Designing a minibinder against FliT

The starting design is a four-helix minibinder that lies across the helices of its target, the flagellar protein FliT from Methylobacter. Every structure and binding outcome here is a model's prediction, and none comes from an assay.

Target sequence: MLNNLQTITVYEHVRTITGQMLEAAHIRDWEQMITLESRCTQYVNLLKTEGSVEPLSGDLRKKKVQLIQDIMKNDRAIRDITHPWMNELSTLINTIGTQHKLELSCAANNNF

Starting binder sequence: MSEEERRRIRREAREYLRQLLRAKMRGDREETERIIRRFLREFPDYPDEAVEELQRLLEDSPFARLVRGLEEYLDGYGELQQ

Predicted structure:
């Protein structure tokens, strides 16, 4: 179980990693994106399982809120870059899948 | 379809998805298409299942999981604003 200060430190790591992921997305360094996403997932899982649920003081609570806002902003920016890219791939998979099924059907029917 | 063949499709789809993402990252459309066709040719009896598994893995990619994990943990964000 993490205490309040340790939990804030993990949020700071997530903000840093999502900022690095955003930069990687801008320069299309997808290998770095995969590496950073794996590290980010580890910290998010740590927050989910070990993160403090104790009330925070006013200044620490404001810091946590700001960290969360920064992380969400980074995540939204990353998704704006990656979503069209992933959607293009999904569309291509469907298109080729349909062509493949037609080719199988035509081969079975000897094309008339 | 047997459970053994379903596991094989999942295993191959994971490997092909890695290759596919790298080709897409390089902007190599011809190689991207070749990889998809090669995968589908390995499962001629199950073309729909093969497509579905690639789509499932793409939707459950590391990028998509990040958002879901953060949203679940950040449920209390509204309380922090009050």
């Amino acid at each position: 179980m993490l205490n309040n200060l340790q939990t804030i430190t993990v949020y700071e790591h997530v903000r840093t990693i999502t900022g690095q992921m955003l930069e990687a997305a801008h320069i299309r360094d997808w290998e770095q994106m995969i590496t950073l996403e794996s590290r980010c997932t580890q910290y998010v899982n740590l927050l989910k399982t070990e993160g403090s649920v104790e009330p925070l003081s006013g200044d620490l609570r404001k810091k946590k809120v700001q960290l969360i806002q920064d992380i969400m902003k980074n995540d939204r920016a990353i998704r704006d870059i990656t979503h069209p890219w992933m959607n293009e791939l999904s569309t291509l998979i469907n298109t080729i899948g349909t062509q493949h099924k037609l080719e199988l059907s035509c081969a079975a029917n000897n094309n008339f | 379809m047997s459970e053994e063949e379903r596991r094989r499709i999942r295993r191959e789809a994971r490997e092909y998805l890695r290759q596919l993402l790298r080709a897409k990252m390089r902007g190599d459309r011809e190689e991207t298409e070749r990889i998809i066709r090669r995968f589908l040719r390995e499962f001629p009896d199950y073309p729909d299942e093969a497509v579905e598994e690639l789509q499932r893995l793409l939707e459950d990619s590391p990028f998509a999981r990040l958002v879901r994990g953060l949203e679940e943990y950040l449920d209390g964000y509204g309380e922090l604003q009050q």

The binder's first helix rests on target Trp85 and Met86, its middle helices follow the target from Leu89 to Lys101, and its fourth reaches from target Glu37 to Ile68. Replacements are always in the binder. Each mutant is built on and compared with the baseline, the best design so far.

1. Does p.Pro62Ile + p.Glu72Tyr strengthen or weaken the predicted complex? It does neither. Ile62 leans on target Glu37 just as proline does, and position 72 finds no lasting partner with either side chain.

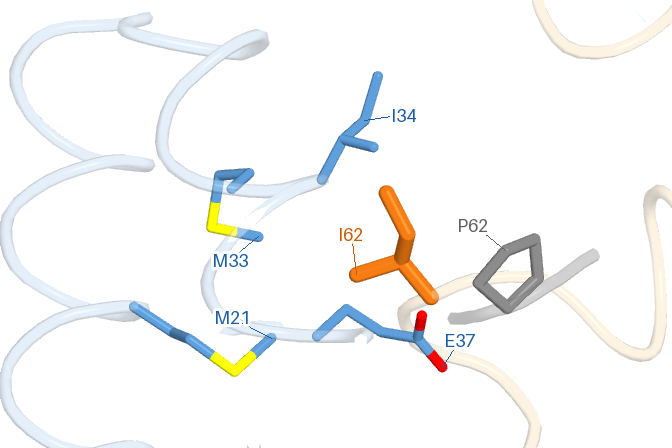
The p.Pro62Ile site with target Met33, Ile34 and Glu37; close-ups show the old side chain in gray, the new in orange and target residues in blue. Throughout, dashed lines are the polar contacts of just the one model drawn; only those that persist from model to model count as bonds in the text.

2. Would the p.Leu21Phe + p.Gln55His mutant be expected to bind more weakly than the baseline, or more strongly? Probably neither. Phe21 keeps target Met86 and trades Trp85 for Trp30 and Leu89, staying in hydrophobic company. His55 preserves glutamine's hydrogen bonds to target Ser90 and Asn94, except the one to the Ser90 backbone.

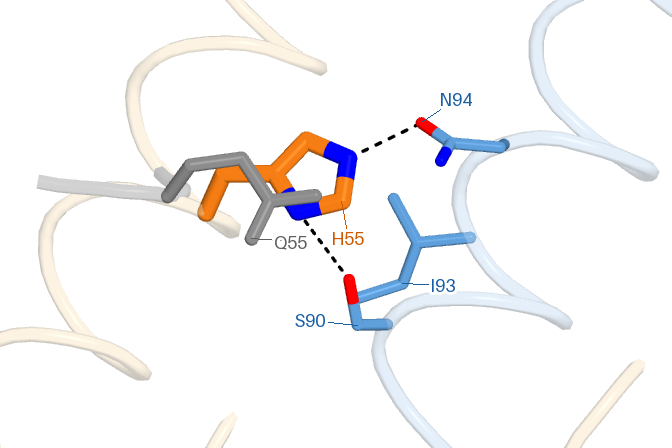
The p.Gln55His site with target Ser90, Ile93 and Asn94.

3. What is the verdict on p.Leu21Gln + p.Leu40Ala + p.Glu72His? Very unfavourable, with far weaker predicted binding and no reliable placement on the target. In the baseline, Leu21 covers target Trp85 and Met86, and Leu40 covers target Ile96 and His100. Making one polar and shortening the other plausibly undermines both patches, though the blame cannot be divided.

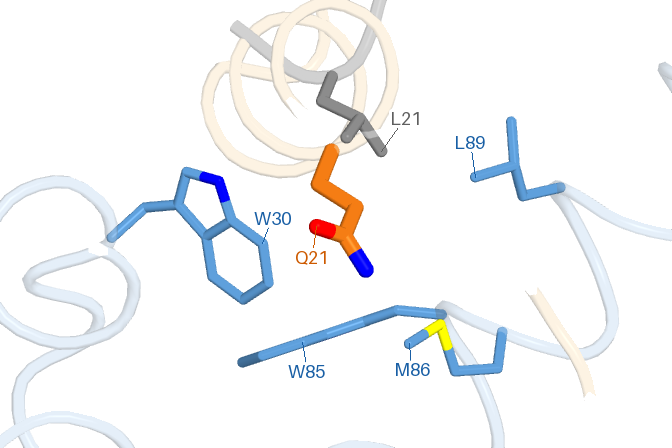
The p.Leu21Gln site with target Trp30, Trp85, Met86 and Leu89.

4. Is it fair to claim that p.Pro62Phe + p.Leu70Gln + p.Gln81His makes a better binder? No, it is predicted to be about equal. Phe62 shifts from target Glu37 to Met33. Gln70 gives up leucine's contact with target Val44 and only grazes Tyr11 and Lys64, while position 81 loses an already faint contact.

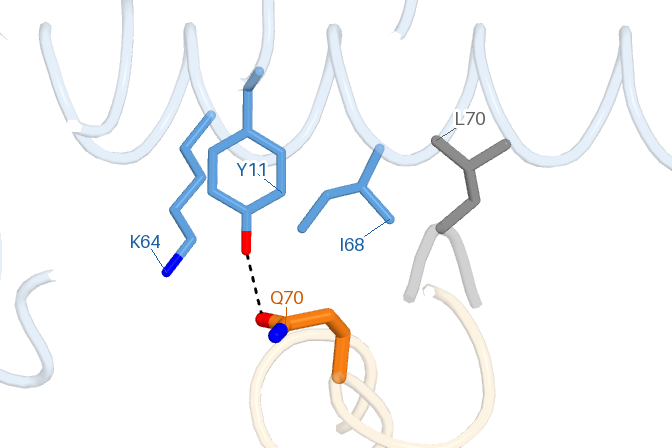
The p.Leu70Gln site with target Tyr11, Lys64 and Ile68, the old binder superimposed on the new pose.

5. Is predicted binding lost with p.Leu80Tyr + p.Gln81Ser? No, it is preserved. Tyr80 keeps target Val65 but releases Arg61, and Ser81 drops glutamine's glancing contacts. The binder's tip seems to bear little load.

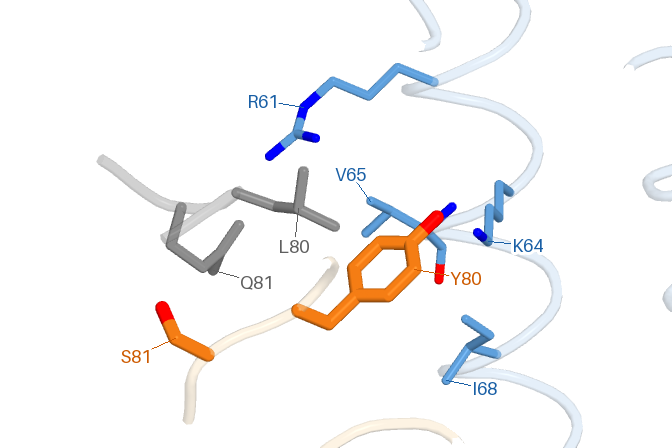
The p.Leu80Tyr + p.Gln81Ser sites with target Arg61, Lys64, Val65 and Ile68, the old binder superimposed on the new pose.

6. Is the predicted interaction likely to be reinforced by p.Leu40Gln + p.Tyr73Phe? No, it is likely undermined. Gln40 still reaches target His100 but loses Ile96, and binder Pro47 leaves target Lys101. Phe73 retains tyrosine's contact with target Lys48, so suspicion falls on the polar amide replacing leucine beside a hydrophobic surface.

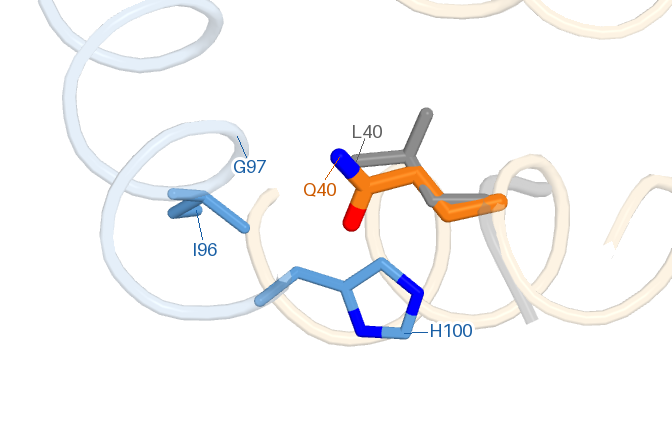
The p.Leu40Gln site with target Ile96, Gly97 and His100, the old binder superimposed on the new pose.

7. Does p.Arg22Tyr + p.Arg37Lys + p.Ala64Ile tighten or loosen the modelled complex? Neither. Tyr22 exchanges a salt bridge with target Glu31 for packing against Ile34, perhaps an even trade. Binder positions 37 and 64 have marginal contact at most, before or after.

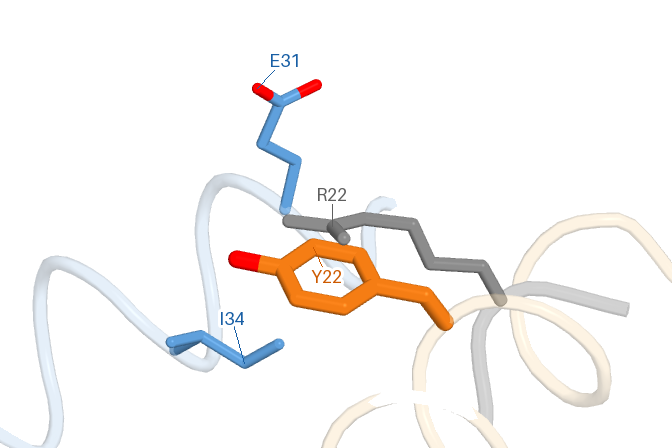
The p.Arg22Tyr site with target Glu31 and Ile34.

8. Would p.Leu40Gln + p.Pro62Asn give weaker or stronger predicted binding? Much weaker, and the model cannot settle on a pose. The replacements remove the leucine lying on target Ile96 and His100 and the proline beside target Glu37. The drop exceeds that of mutant 6, so asparagine may add to the damage, although hydrophobic replacements at 62 are tolerated.

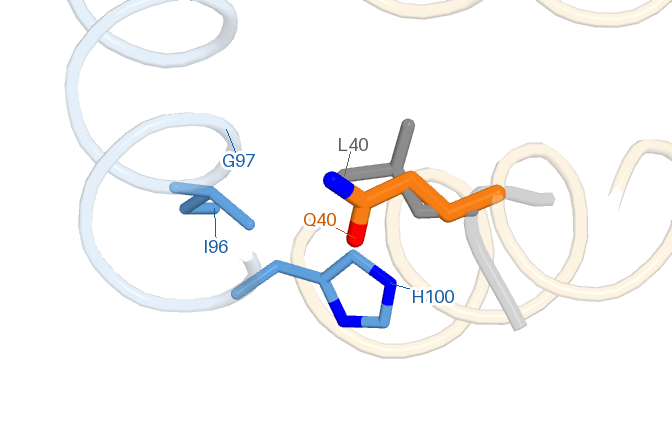
The p.Leu40Gln site with target Ile96, Gly97 and His100, the mutant superimposed on the earlier design's pose.

9. How does the verdict fall on p.Ile36Trp + p.Pro44Val? Strongly unfavourable: predicted binding is far weaker and the pose uncertain. Ile36 normally nestles among target Leu92, Ile93 and Ile96, where tryptophan may be too bulky. Pro44 only brushes target Leu104, but replacing it could disturb a binder loop.

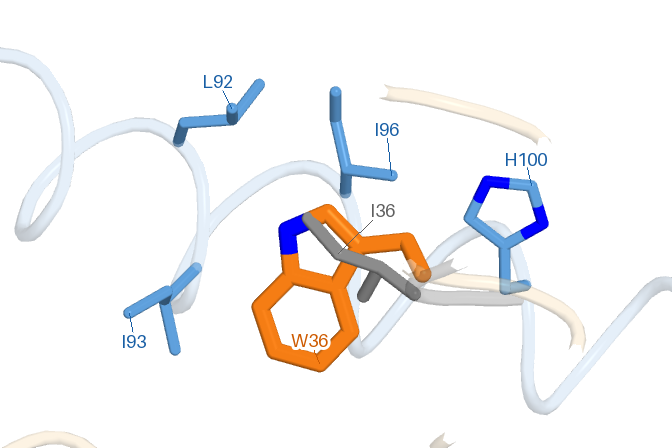
The p.Ile36Trp site with target Leu92, Ile93, Ile96 and His100.

10. Should we agree that p.Arg29Lys + p.Val67Ile binds better than the baseline? No, the prediction is about level. Both are conservative replacements with little contact at stake. Lys29 loses arginine's light touch on target Leu92, and Ile67 skims target Asp75, where valine skims both Asp75 and Arg79.

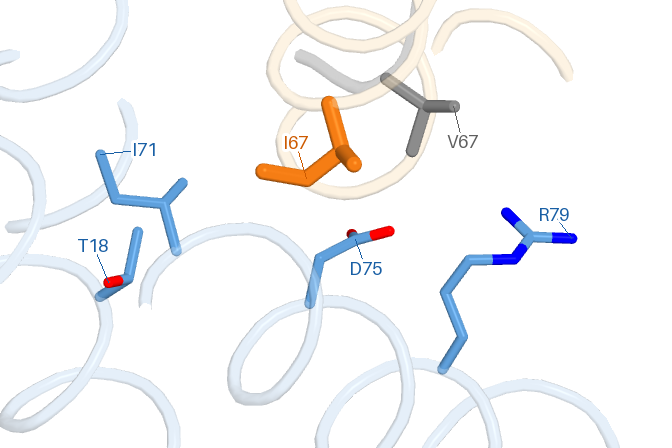
The p.Val67Ile site with target Thr18, Ile71, Asp75 and Arg79.

11. Is binding lost with p.Lys24Gln + p.Glu33Ala? No, it is predicted to hold. Gln24 swaps the salt bridge with target Glu88 for hydrogen bonds to Glu88 and the Trp85 backbone, and adds packing on Leu89. This may offset Ala33's looser contact with target Leu92 and Ile96.

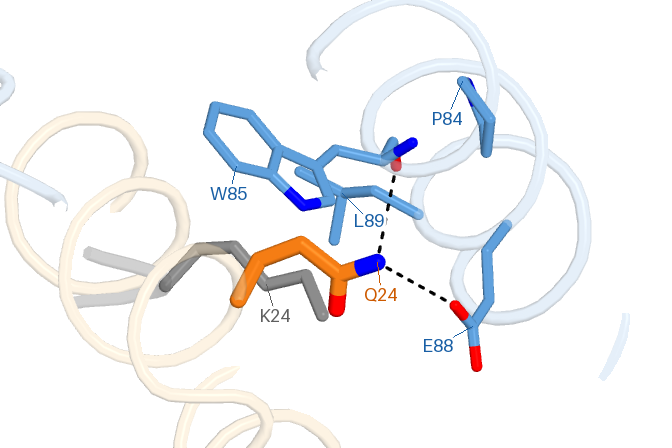
The p.Lys24Gln site with target Pro84, Trp85, Glu88 and Leu89.

12. Is p.Lys24Ile + p.Leu74Phe likely to reinforce the modelled interaction? Yes, and this mutant becomes the baseline. Where leucine meets only target Ile68, Phe74 also reaches Tyr11, Val14, Leu47, Ile71 and Met72. Ile24 rests against target Glu88, giving up lysine's salt bridge and its contact with Trp85. A ring filling a hydrophobic pocket is the likelier source of the gain, though neither replacement is tested alone.

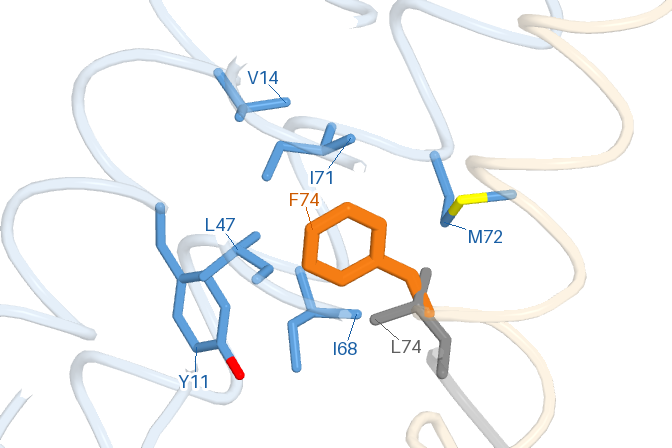
The p.Leu74Phe site with target Tyr11, Val14, Leu47, Ile68, Ile71 and Met72.

13. Does p.Ile36Ala + p.Phe63Ile strengthen or weaken the complex? It weakens it, by prediction. Ala36 keeps target Ile96 but falls short of Leu92 and Ile93. Ile63 stays on target Trp30 and Met33 while trading Met86 for Thr82, and binder Phe74 loses target Leu47. Both smaller side chains probably fill their sites less well.

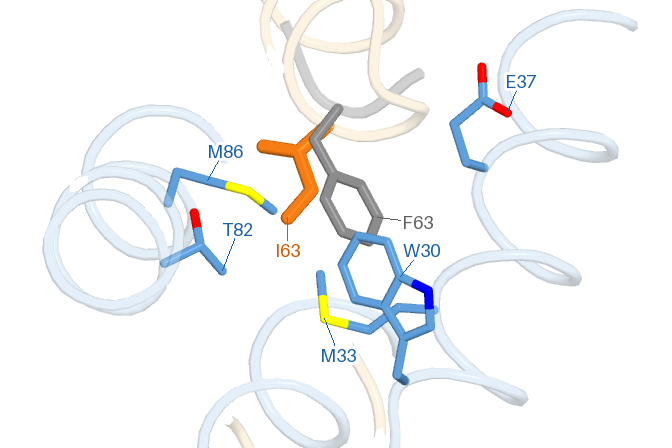
The p.Phe63Ile site with target Trp30, Met33, Glu37, Thr82 and Met86.

14. Would p.Leu21Phe + p.Arg22Leu + p.Arg37Tyr be expected to bind more weakly or more strongly? Roughly equally. Phe21 shares leucine's partners, target Trp30, Met86 and Leu89. Leu22 loses the salt bridge to target Glu31, but binder Arg18 forms one instead. Tyr37 hydrogen-bonds to target Glu103 in place of Gln99 and adds contact with His100, without evident net benefit.

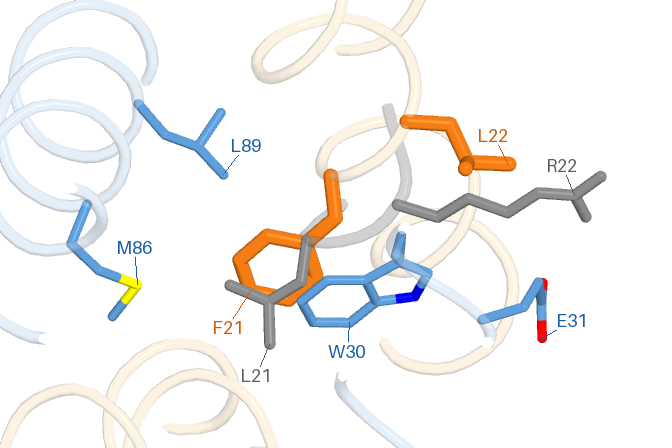
The p.Leu21Phe + p.Arg22Leu sites with target Trp30, Glu31, Met86 and Leu89.

15. What is the verdict on p.Arg37Glu + p.Val51Leu? Unfavourable, with weaker predicted binding. The binder's new Glu37 loses arginine's hydrogen bond to target Gln99 and most of its contact with Ile96, while the longer Leu51 presses on target Gly97. Binder Leu40 and Pro47 also leave target Ile96 and Lys101. Either charge reversal or added bulk could be unseating this stretch.

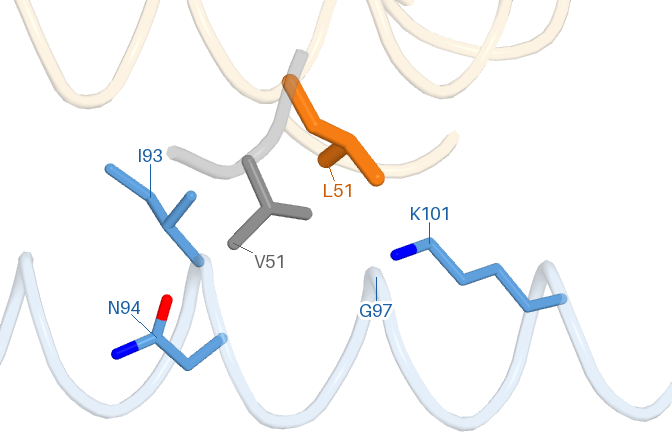
The p.Val51Leu site with target Ile93, Asn94, Gly97 and Lys101.

16. Can we claim that p.Arg26Ile + p.Val67Ser makes a better binder? Yes, it is predicted to bind better and becomes the baseline. Valine merely rests on target Asp75, whereas Ser67 hydrogen-bonds to it and lies against Arg79, so a hydroxyl seems to suit this charged patch. Ile26 grazes target Arg28 and Trp30, where arginine has no steady partner. Binder Ile24 also gains target Trp85 and Leu89, so the credit may be shared.

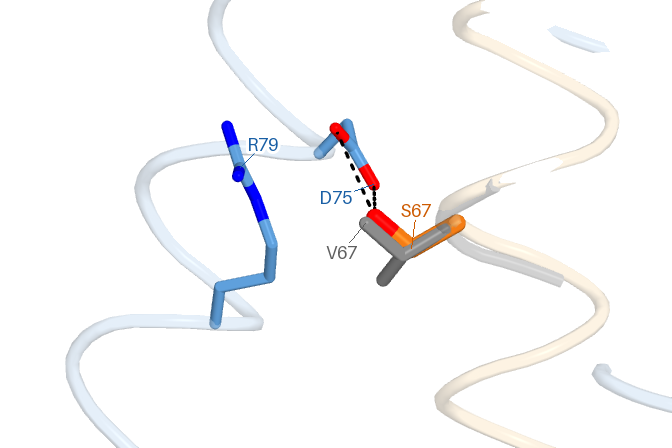
The p.Val67Ser site with target Asp75 and Arg79.

17. Is predicted binding lost with p.Leu40Gln + p.Phe63Ile? Yes, it declines. Gln40 keeps target Ile96 this time but loses His100. Ile63 gives up target Met21 and Glu37 for Thr82, and binder Arg29 loses its salt bridge to target Glu88. Each replacement also appears in an earlier weakened mutant, so both remain suspects.

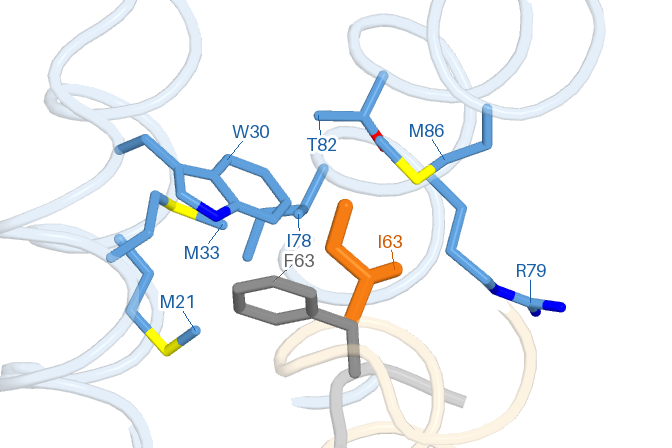
The p.Phe63Ile site with target Met21, Trp30, Met33, Ile78, Arg79, Thr82 and Met86.

18. Is the predicted interaction likely to be reinforced by p.Gln55Ser + p.Leu70Ile + p.Gln81Asp? Yes, and all three are kept. Ser55 forfeits the hydrogen bonds to target Ser90 and Asn94, Ile70 keeps target Asp75 but loses Val44, and Asp81 releases target Arg61 and Val65. Binder Leu66 gains target Thr41, but these mostly shrinking contacts do not explain the improvement.

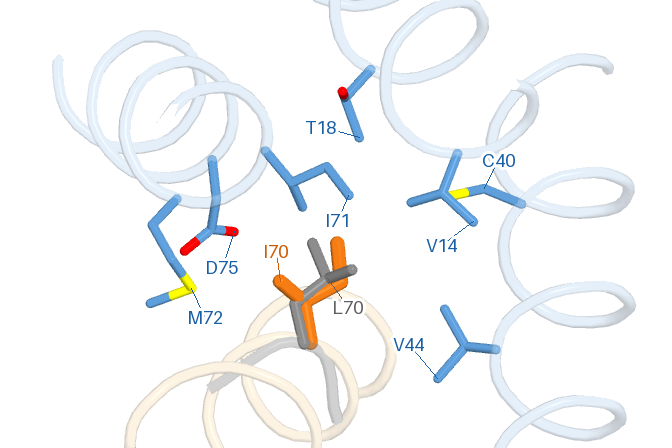
The p.Leu70Ile site with target Val14, Thr18, Cys40, Val44, Ile71, Met72 and Asp75.

Mutant 18 is the best design overall, carrying p.Lys24Ile + p.Arg26Ile + p.Gln55Ser + p.Val67Ser + p.Leu70Ile + p.Leu74Phe + p.Gln81Asp. It is predicted to bind far better than the start, with a confidently modelled interface.

Final binder sequence: MSEEERRRIRREAREYLRQLLRAIMIGDREETERIIRRFLREFPDYPDEAVEELSRLLEDSPFARLSRGIEEYFDGYGELDQ

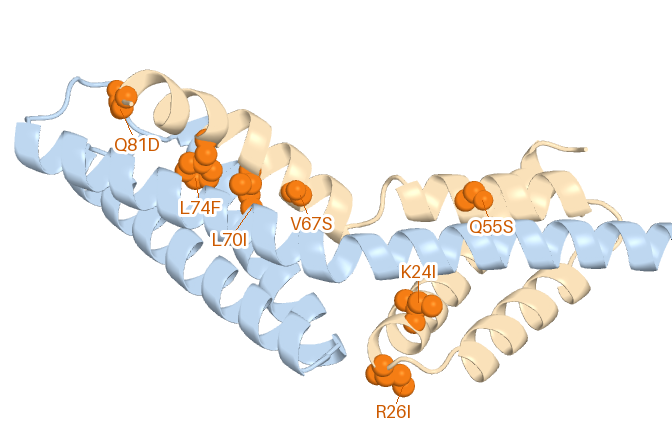
The whole final complex, with the target in pale blue, the binder in pale orange and side chains that differ from the start as orange spheres.

What does FliT want from a binder? The predictions favour well-fitted hydrophobic side chains: phenylalanine at binder position 74 in the pocket around target Val14, Leu47 and Ile71; phenylalanine at 63 and leucine or phenylalanine at 21 near target Trp30; and Ile36 and Leu40 along the target helix from Leu92 to His100. They also favour serine at binder position 67, facing target Asp75 and Arg79. The starting salt bridges from binder positions 22 and 24, the hydrogen bonds from 55 and the contacts of 81 appear dispensable.

The predictions argue against polar or small residues at binder position 40, much larger or smaller ones at 36, isoleucine at 63, and glutamate at 37 paired with leucine at 51. Since every mutant combines replacements, each preference for a single position remains an inference.